# A minibinder on the helices and tail of SKP1-like protein 7

The surface covered in this case belonged to SKP1-like protein 7 from Arabidopsis. It comprised a helical face rich in aromatic side chains and the adjoining tail of the chain. A 64-residue minibinder met it with three strands, a loop and a helix.

Target sequence: MSTKKIMLKSSDGKMFEIEEETARQCQTIAHMIEAECTDNVIPVSNVTSEILEMVIEYCNKHHVDAANPCSDEDLKKWDKEFMEKDQYTIFHLMNAAYDLHIKSLLALAYQTVADMVNDNKWAFE

Starting binder: SPPHKTLVFPIPVVIDGEEYDILYIYIFDENLNLVARGEVVVDANLTEEEKLEAAKEKARELKQ

Folding the sequences together gives this model.
Amino acid sequence: MSTKKIMLKSSDGKMFEIEEETARQCQTIAHMIEAECTDNVIPVSNVTSEILEMVIEYCNKHHVDAANPCSDEDLKKWDKEFMEKDQYTIFHLMNAAYDLHIKSLLALAYQTVADMVNDNKWAFE
Amino acid sequence: SPPHKTLVFPIPVVIDGEEYDILYIYIFDENLNLVARGEVVVDANLTEEEKLEAAKEKARELKQ
């Protein structure tokens, strides 16, 4: 009938409604959904509402159903434009992606930060 | 063992009226899995070379 919705609560107390299928891209949230079988609010600790909104935007874009297929080229362009943020925002997104186990977002954020600061010595082996 | 890649993200902060940098340290394996995280707080007045050395020392600790 209707798509099931999940409520997420940011560290600063704001509530976000997302589709369960979108939330399942996030390994941590998928695990919490399985543990919480009812309409519980899932807290996303250490992620402010501003950053959580961006995470949700990323996950929605990368969750493509049959009605709205997106080419790899279009998605890569979208990702590049999505990462056009200041370094502090990208840092917070990187932390959020790690905490939520969103591997694709983590890899994207890591590469972006490395590219942004890597005219110098802040990335090394 | 495979080489790790370390990323350092310096964030300026003011604590009790004094200026510091928090050097956030992320260590990834070759598959971009994050294997360690840490931070070190340094005086904002240090040179970039001094801050980088502090970050490298912390990264070595985190790799152990």

Every structure and every effect on binding described here was computed by a predictive model, and none was measured.

The binder's first strand paired with the target's tail at W122 and F124, and its helix covered the same rings. Its second and third strands and the intervening loop faced target F91, N95, Y98 and Y110. Each mutant was made from, and compared with, the template, meaning the best design up to that point. Swaps always refer to the binder, and residues numbered above 64 belong to the target.

## The rim and the aromatic face

L32M left predicted binding about the same, and the starting design remained the template. Leucine in this loop had rested on target Y110, while methionine reached A107 as well. The added reach of a flexible hydrophobic chain brought no evident benefit.

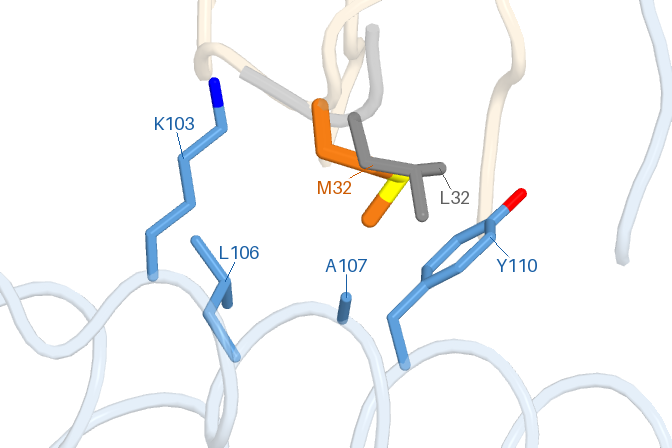
L32M near target A107 and Y110, with the old side chain gray, the new one orange and target residues blue. Only one of the repeated predictions is pictured each time, with dashes for its possible hydrogen bonds; the text follows the consensus of the predictions, so the two can differ.

I11L+L52I came out level in the prediction and was not kept. On the first strand, leucine met target Y88 as isoleucine had. In the helix, I52 retained K121 and W122 but let go of F124. Both swaps preserved size and hydrophobicity, which may explain the tolerance.

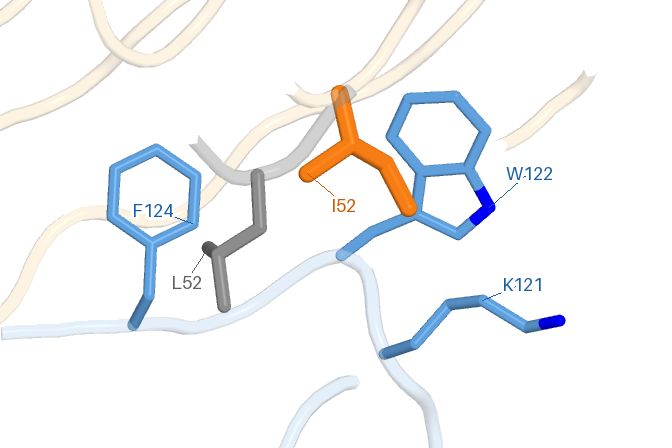
L52I beside target K121, W122 and F124.

F9M was computed to be neutral and was set aside. The first-strand phenylalanine had touched target Q87, F91 and V113. Methionine gave up V113, while binder L34 picked up L106. An aromatic ring seemed dispensable here in this template.

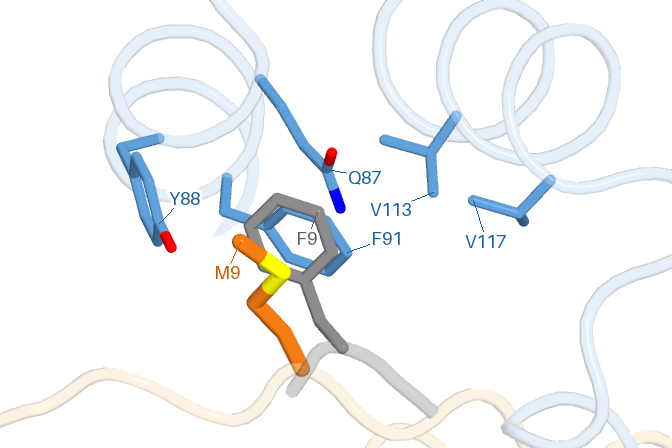
F9M among target Q87, F91 and V113.

F28M+N33A also made no appreciable predicted difference, so the template stood. Methionine on the second strand kept the ring's contact with target Y110 and added L106, and binder K5 gained a backbone hydrogen bond to Y110. In the loop, N33 had only grazed K103, so alanine had little to lose.

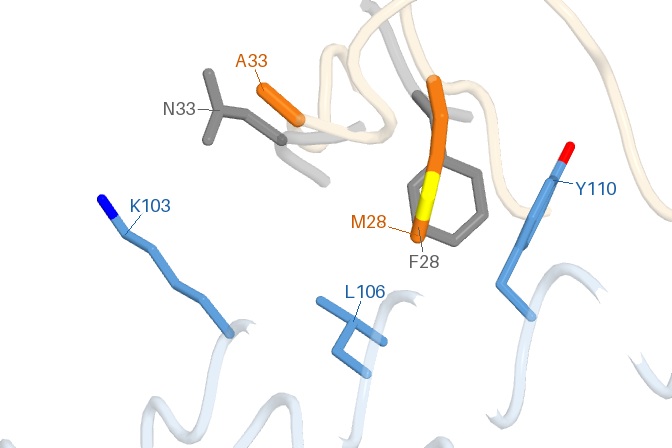
F28M+N33A near target K103, L106 and Y110.

Y24M+F28Y was a poorer predicted binder and was dropped. The original second-strand rings had lain against target F91 and Y110, but the mutant could not be placed reliably. Either removing the ring at 24 or adding a hydroxyl to the hydrophobic contact at 28 could have been responsible.

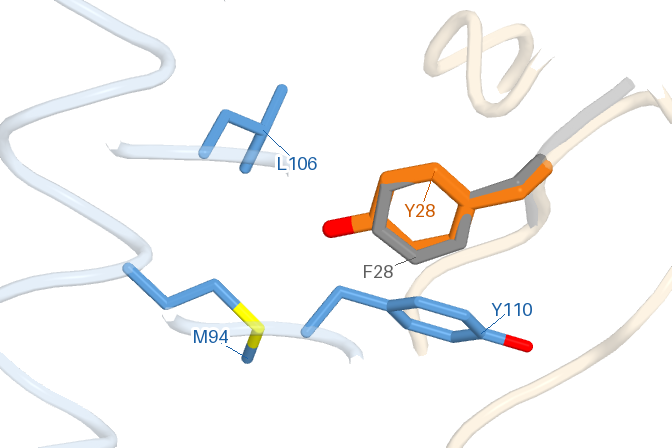
F28Y near target M94, L106 and Y110, with the mutant laid onto the template's pose.

F9N produced neither a predicted gain nor a loss and was not adopted. Asparagine hydrogen-bonded to target Q87 and stayed against F91, although it lost V113 and binder Y24 came away from F91. The polar bond may have offset the reduced packing. Together with F9M, this suggested a fairly permissive position.

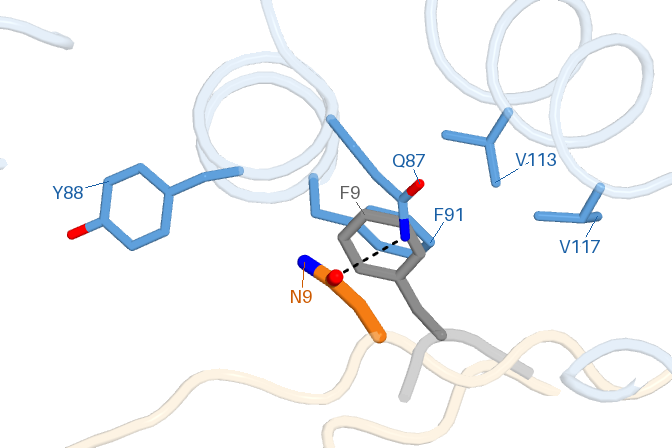
F9N beside target Q87, F91 and V113.

## The target's tail

A55V+A59N came out behind in the prediction and was discarded. In the binder's helix, A59 had nestled against target F124 and A55 had just brushed it. No dependable binding arrangement emerged for the mutant. Larger side chains may have crowded the ring, and both replacements suit a helix less well than alanine.

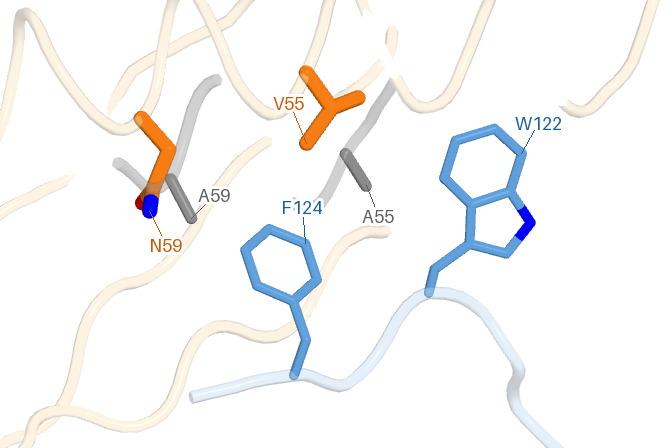
A55V+A59N near target W122 and F124.

T6V left the prediction essentially unchanged and was not retained. Like threonine, valine lay against target F124 and shared a backbone hydrogen bond with it. Both are beta-branched and comfortable in a strand, so the hydroxyl appeared to contribute little.

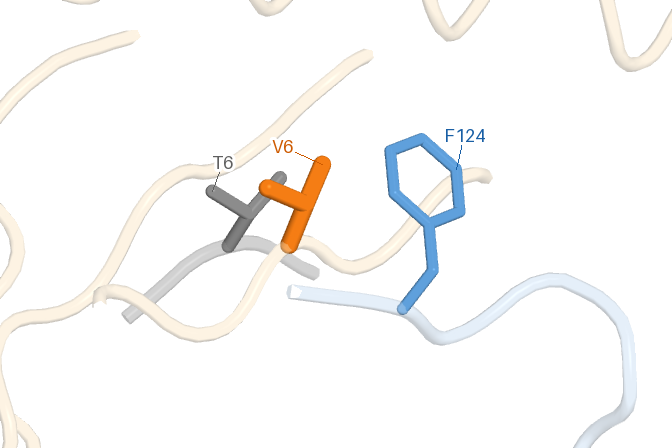
T6V beside target F124.

For K5Y+V8L, predicted binding was weaker, and the template stayed. K5 had hardly reached the target, whereas V8 had paired with the backbone of W122 and touched both W122 and F124. The mutant's placement was uncertain. Leucine may have fitted poorly between those rings, but the new tyrosine could equally have mattered.

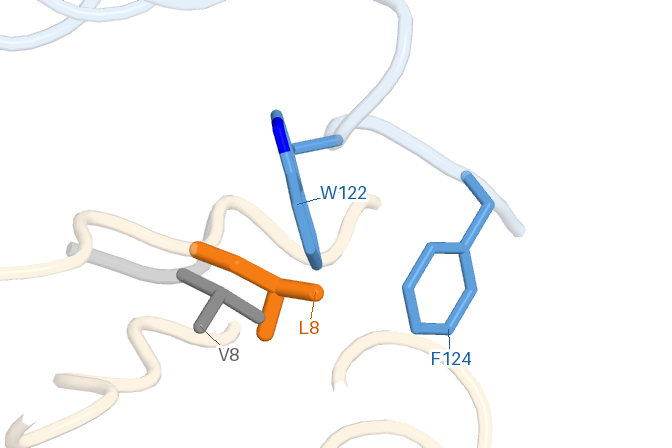
V8L beside target W122 and F124.

## Around target N95 and Y110

P12F+Y26F+R37Q was computed to bind about as well as the template and was not kept. F12 found no lasting partner where proline had skimmed target Y88. F26 retained F91 and M94 but lost the hydrogen bond to N95. On the third strand, Q37 surrendered arginine's bond to N95, packing on Y98 and salt bridge to D99. Binder K51 gained W122, but the contacts did not explain why these losses cost so little.

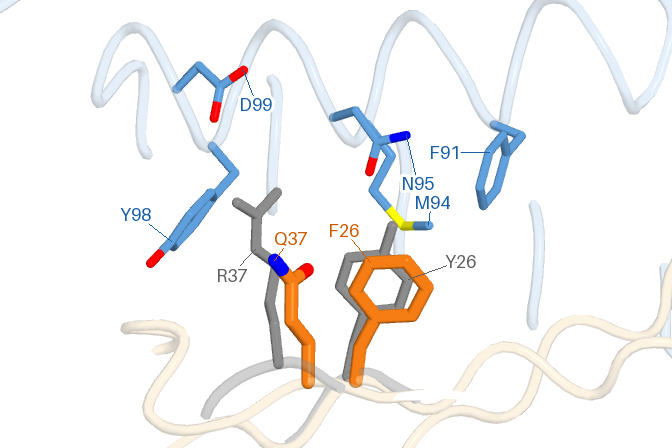
Y26F+R37Q facing target F91, M94, N95, Y98 and D99.

L34F gave a large predicted gain and became the template. Leucine in the loop had leaned on target Y98, whereas phenylalanine settled against Y110. The first strand adjusted too: K5 formed a salt bridge with E125, L7 reached N120, and the backbone bond of V8 moved from W122 to N120. The single swap accounted for the gain, plausibly because a broad ring against Y110 seated the whole binder better.

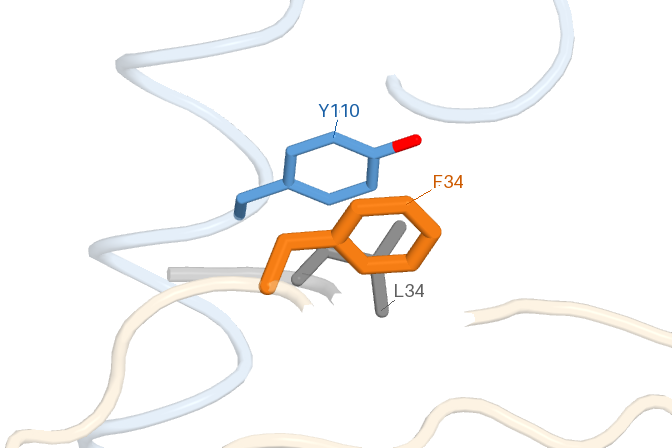
L34F beside target Y110, with the old binder laid onto the new pose.

F34Q+R37E+A55P came out far behind in the prediction and was abandoned. No convincing complex was modelled. Glutamine removed the ring from target Y110, glutamate reversed the charge of a residue that had bonded to N95 near acidic D99, and proline risked breaking the helix beside F124. The cost could not be divided among them.

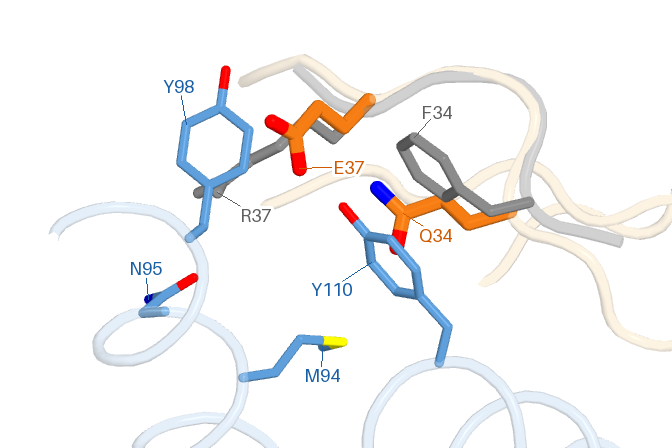
R37E+F34Q near target N95, Y98 and Y110, with the mutant laid onto the template's pose.

Y26F alone was computed to be unfavorable and was not carried forward. The ring still touched target F91 and M94, but it lost Y110 and could no longer hydrogen-bond to N95. Binder F28 left V113 and A114, F34 touched Y98, and V8 returned to bonding with W122. The hydroxyl probably helped hold the arrangement reached with F34, since the same swap had been tolerated in a triple mutant of the starting design.

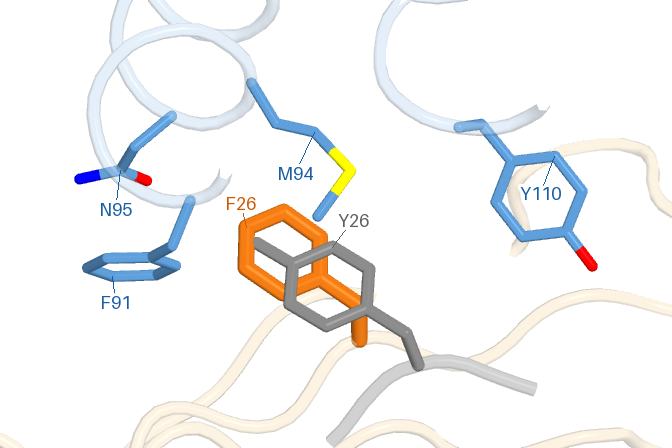
Y26F among target F91, M94, N95 and Y110.

## The strands and their edges

E39Y caused a large predicted loss, leaving the L34F template in place. Neither side chain at this third-strand position made persistent contact with the target. Elsewhere, binder F9 lost Q87, I11 lost Y88, and V8 exchanged its N120 bond for W122. The effect was presumably indirect, and the contacts did not reveal its origin.

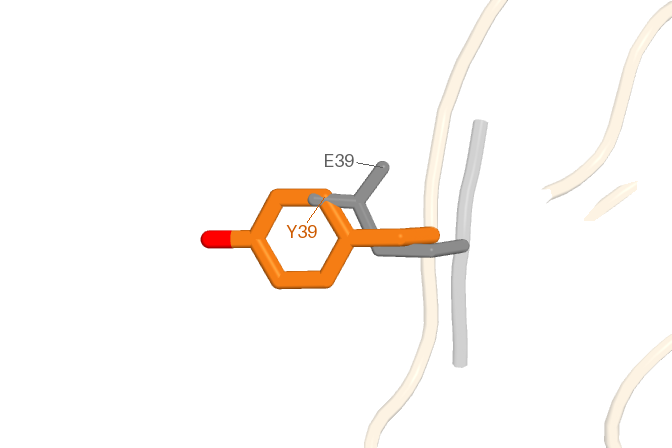
E39Y, with no target residue close enough to be drawn.

P10L+I25L was a better predicted binder and became the template. L10 kept proline's contact with target W122 and added a backbone hydrogen bond to Y88. Leucine has the backbone NH that proline lacks, which may have helped. Position 25, on the second strand, remained clear of the target, though an effect through the fold was possible. Binder L7 gained M116 and A123 while losing V117, K5 lost its salt bridge, and V8 again bonded to W122 instead of N120.

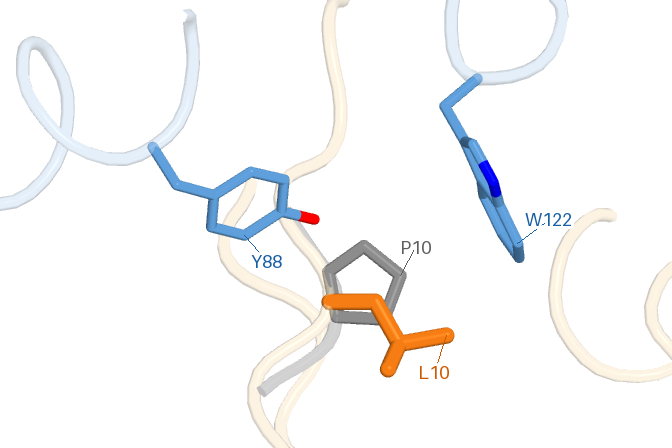
P10L beside target Y88 and W122.

Y24F+F28I+R37Y made predicted binding much weaker and was dropped. The binder shifted on the target. F24 added Y88 and H92 to its F91 contact, and Y37 lay along N95, Y98 and D99, hydrogen-bonding to D99. However, I28 lost the former ring's hold on Y110, V113 and A114, and binder L7 left M116 and N120. The new contacts apparently could not compensate, although no swap was isolated.

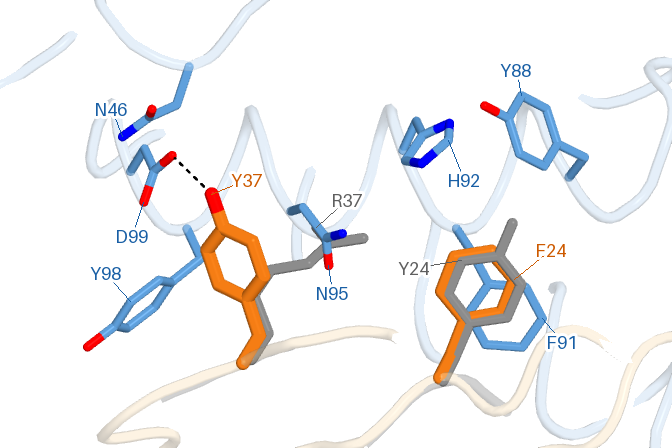
R37Y+Y24F near target F91, H92, N95, Y98 and D99, with the old binder laid onto the new pose.

F9Y+Y24F+F34E was a far poorer predicted binder and was likewise discarded. Its position on the target could not be established. The original rings had covered F91, Y110 and their neighbors. A charge replacing F34 was a plausible cause, given the earlier L34F result, but the hydroxyl added at 9 or removed at 24 may have contributed.

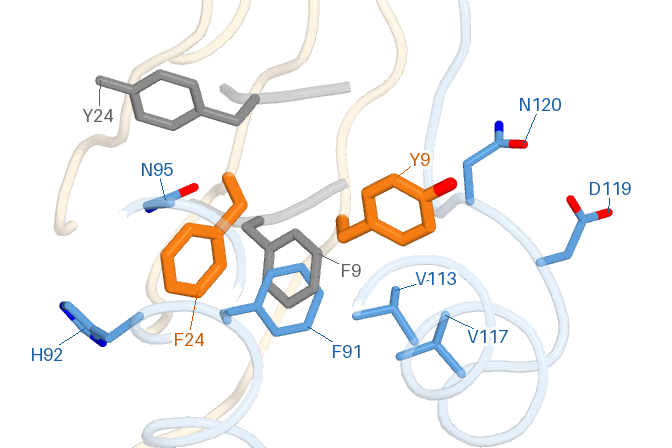
F9Y+Y24F near target F91, H92 and V113.

P3R+K5R+L7V came out ahead in the prediction and became the template. R3, in the opening loop, lost proline's contact with target E125. R5 kept V117 and formed a salt bridge with E125. The smaller V7 retained V113 and N120, trading M116 and A123 for V117, while binder F9 reached M116. V8 regained its N120 bond in place of W122. Charge pairing and a closer-fitting strand may both have helped, but their shares were not separable.

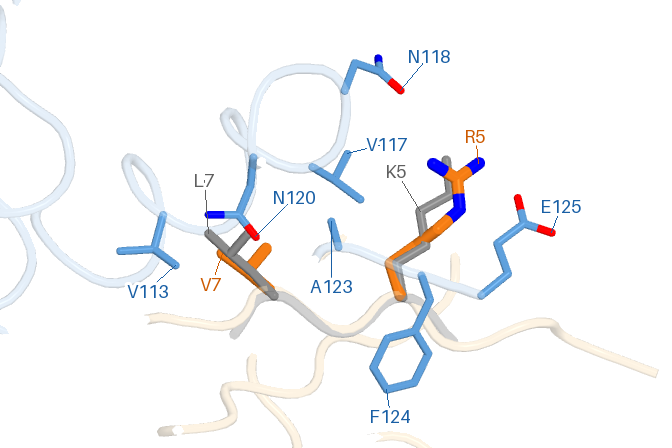
L7V+K5R near target V113, V117, N120 and E125.

V7I+Y26F was computed to be strongly unfavorable and was not kept. I7 touched target Y110 and V113 but left V117 and N120. F26 again lacked the N95 hydrogen bond, and binder R5 lost V117 and its E125 salt bridge. The result agreed with Y26F alone, while the bulkier isoleucine may have further displaced the strand.

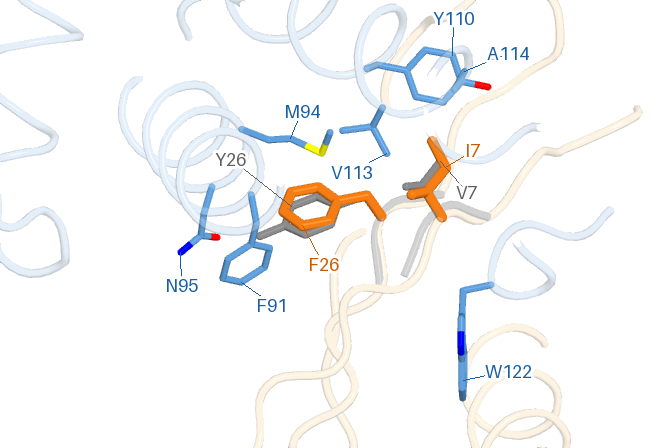
Y26F+V7I near target F91, N95, Y110 and V113, with the old binder laid onto the new pose.

## The whole interface

The best design carried P3R+K5R+L7V+P10L+I25L+L34F. It was a far better predicted binder than the starting design, and its interface was modelled with confidence.

Final binder: SPRHRTVVFLIPVVIDGEEYDILYLYIFDENLNFVARGEVVVDANLTEEEKLEAAKEKARELKQ

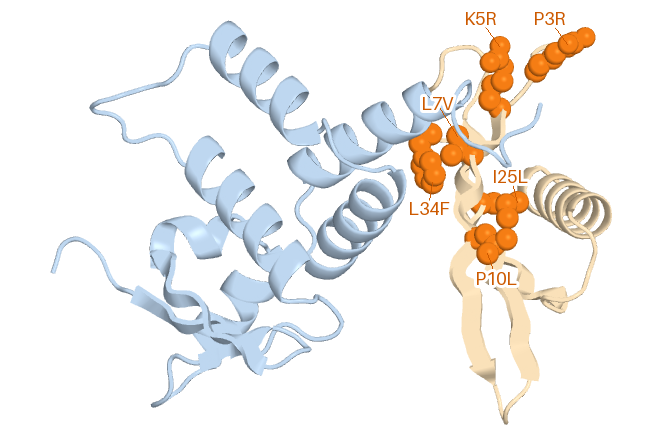
The final complex, with the target pale blue, the binder pale orange and side chains differing from the start as orange spheres.

On the helical face, the predictions favored aromatic side chains. The clearest case was binder F34 against target Y110. With F34 present, tyrosine was preferred at 26, where it packed against F91 and M94 and hydrogen-bonded to N95. Y24 on F91 and F28 on Y110, V113 and A114 completed this patch, though neither was tested alone.

Along the tail, the predictions favored a strand offering backbone hydrogen bonds to target F124 and to N120 or W122. The preferred combinations placed arginine at 5 beside E125, compact valines at 7 and 8, and leucine at 10 bonding to Y88. Alanines at 55 and 59 left room for F124. Positions 6, 9 and 32 accepted substitutions in the starting design without benefit.

The predictions disfavored tyrosine at 39 and, once F34 was present, removal of the hydroxyl at 26. Evidence from combined swaps also argued, less directly, against polar or acidic residues at 34, reversed charge at 37, and bulk or proline in the helix facing F124.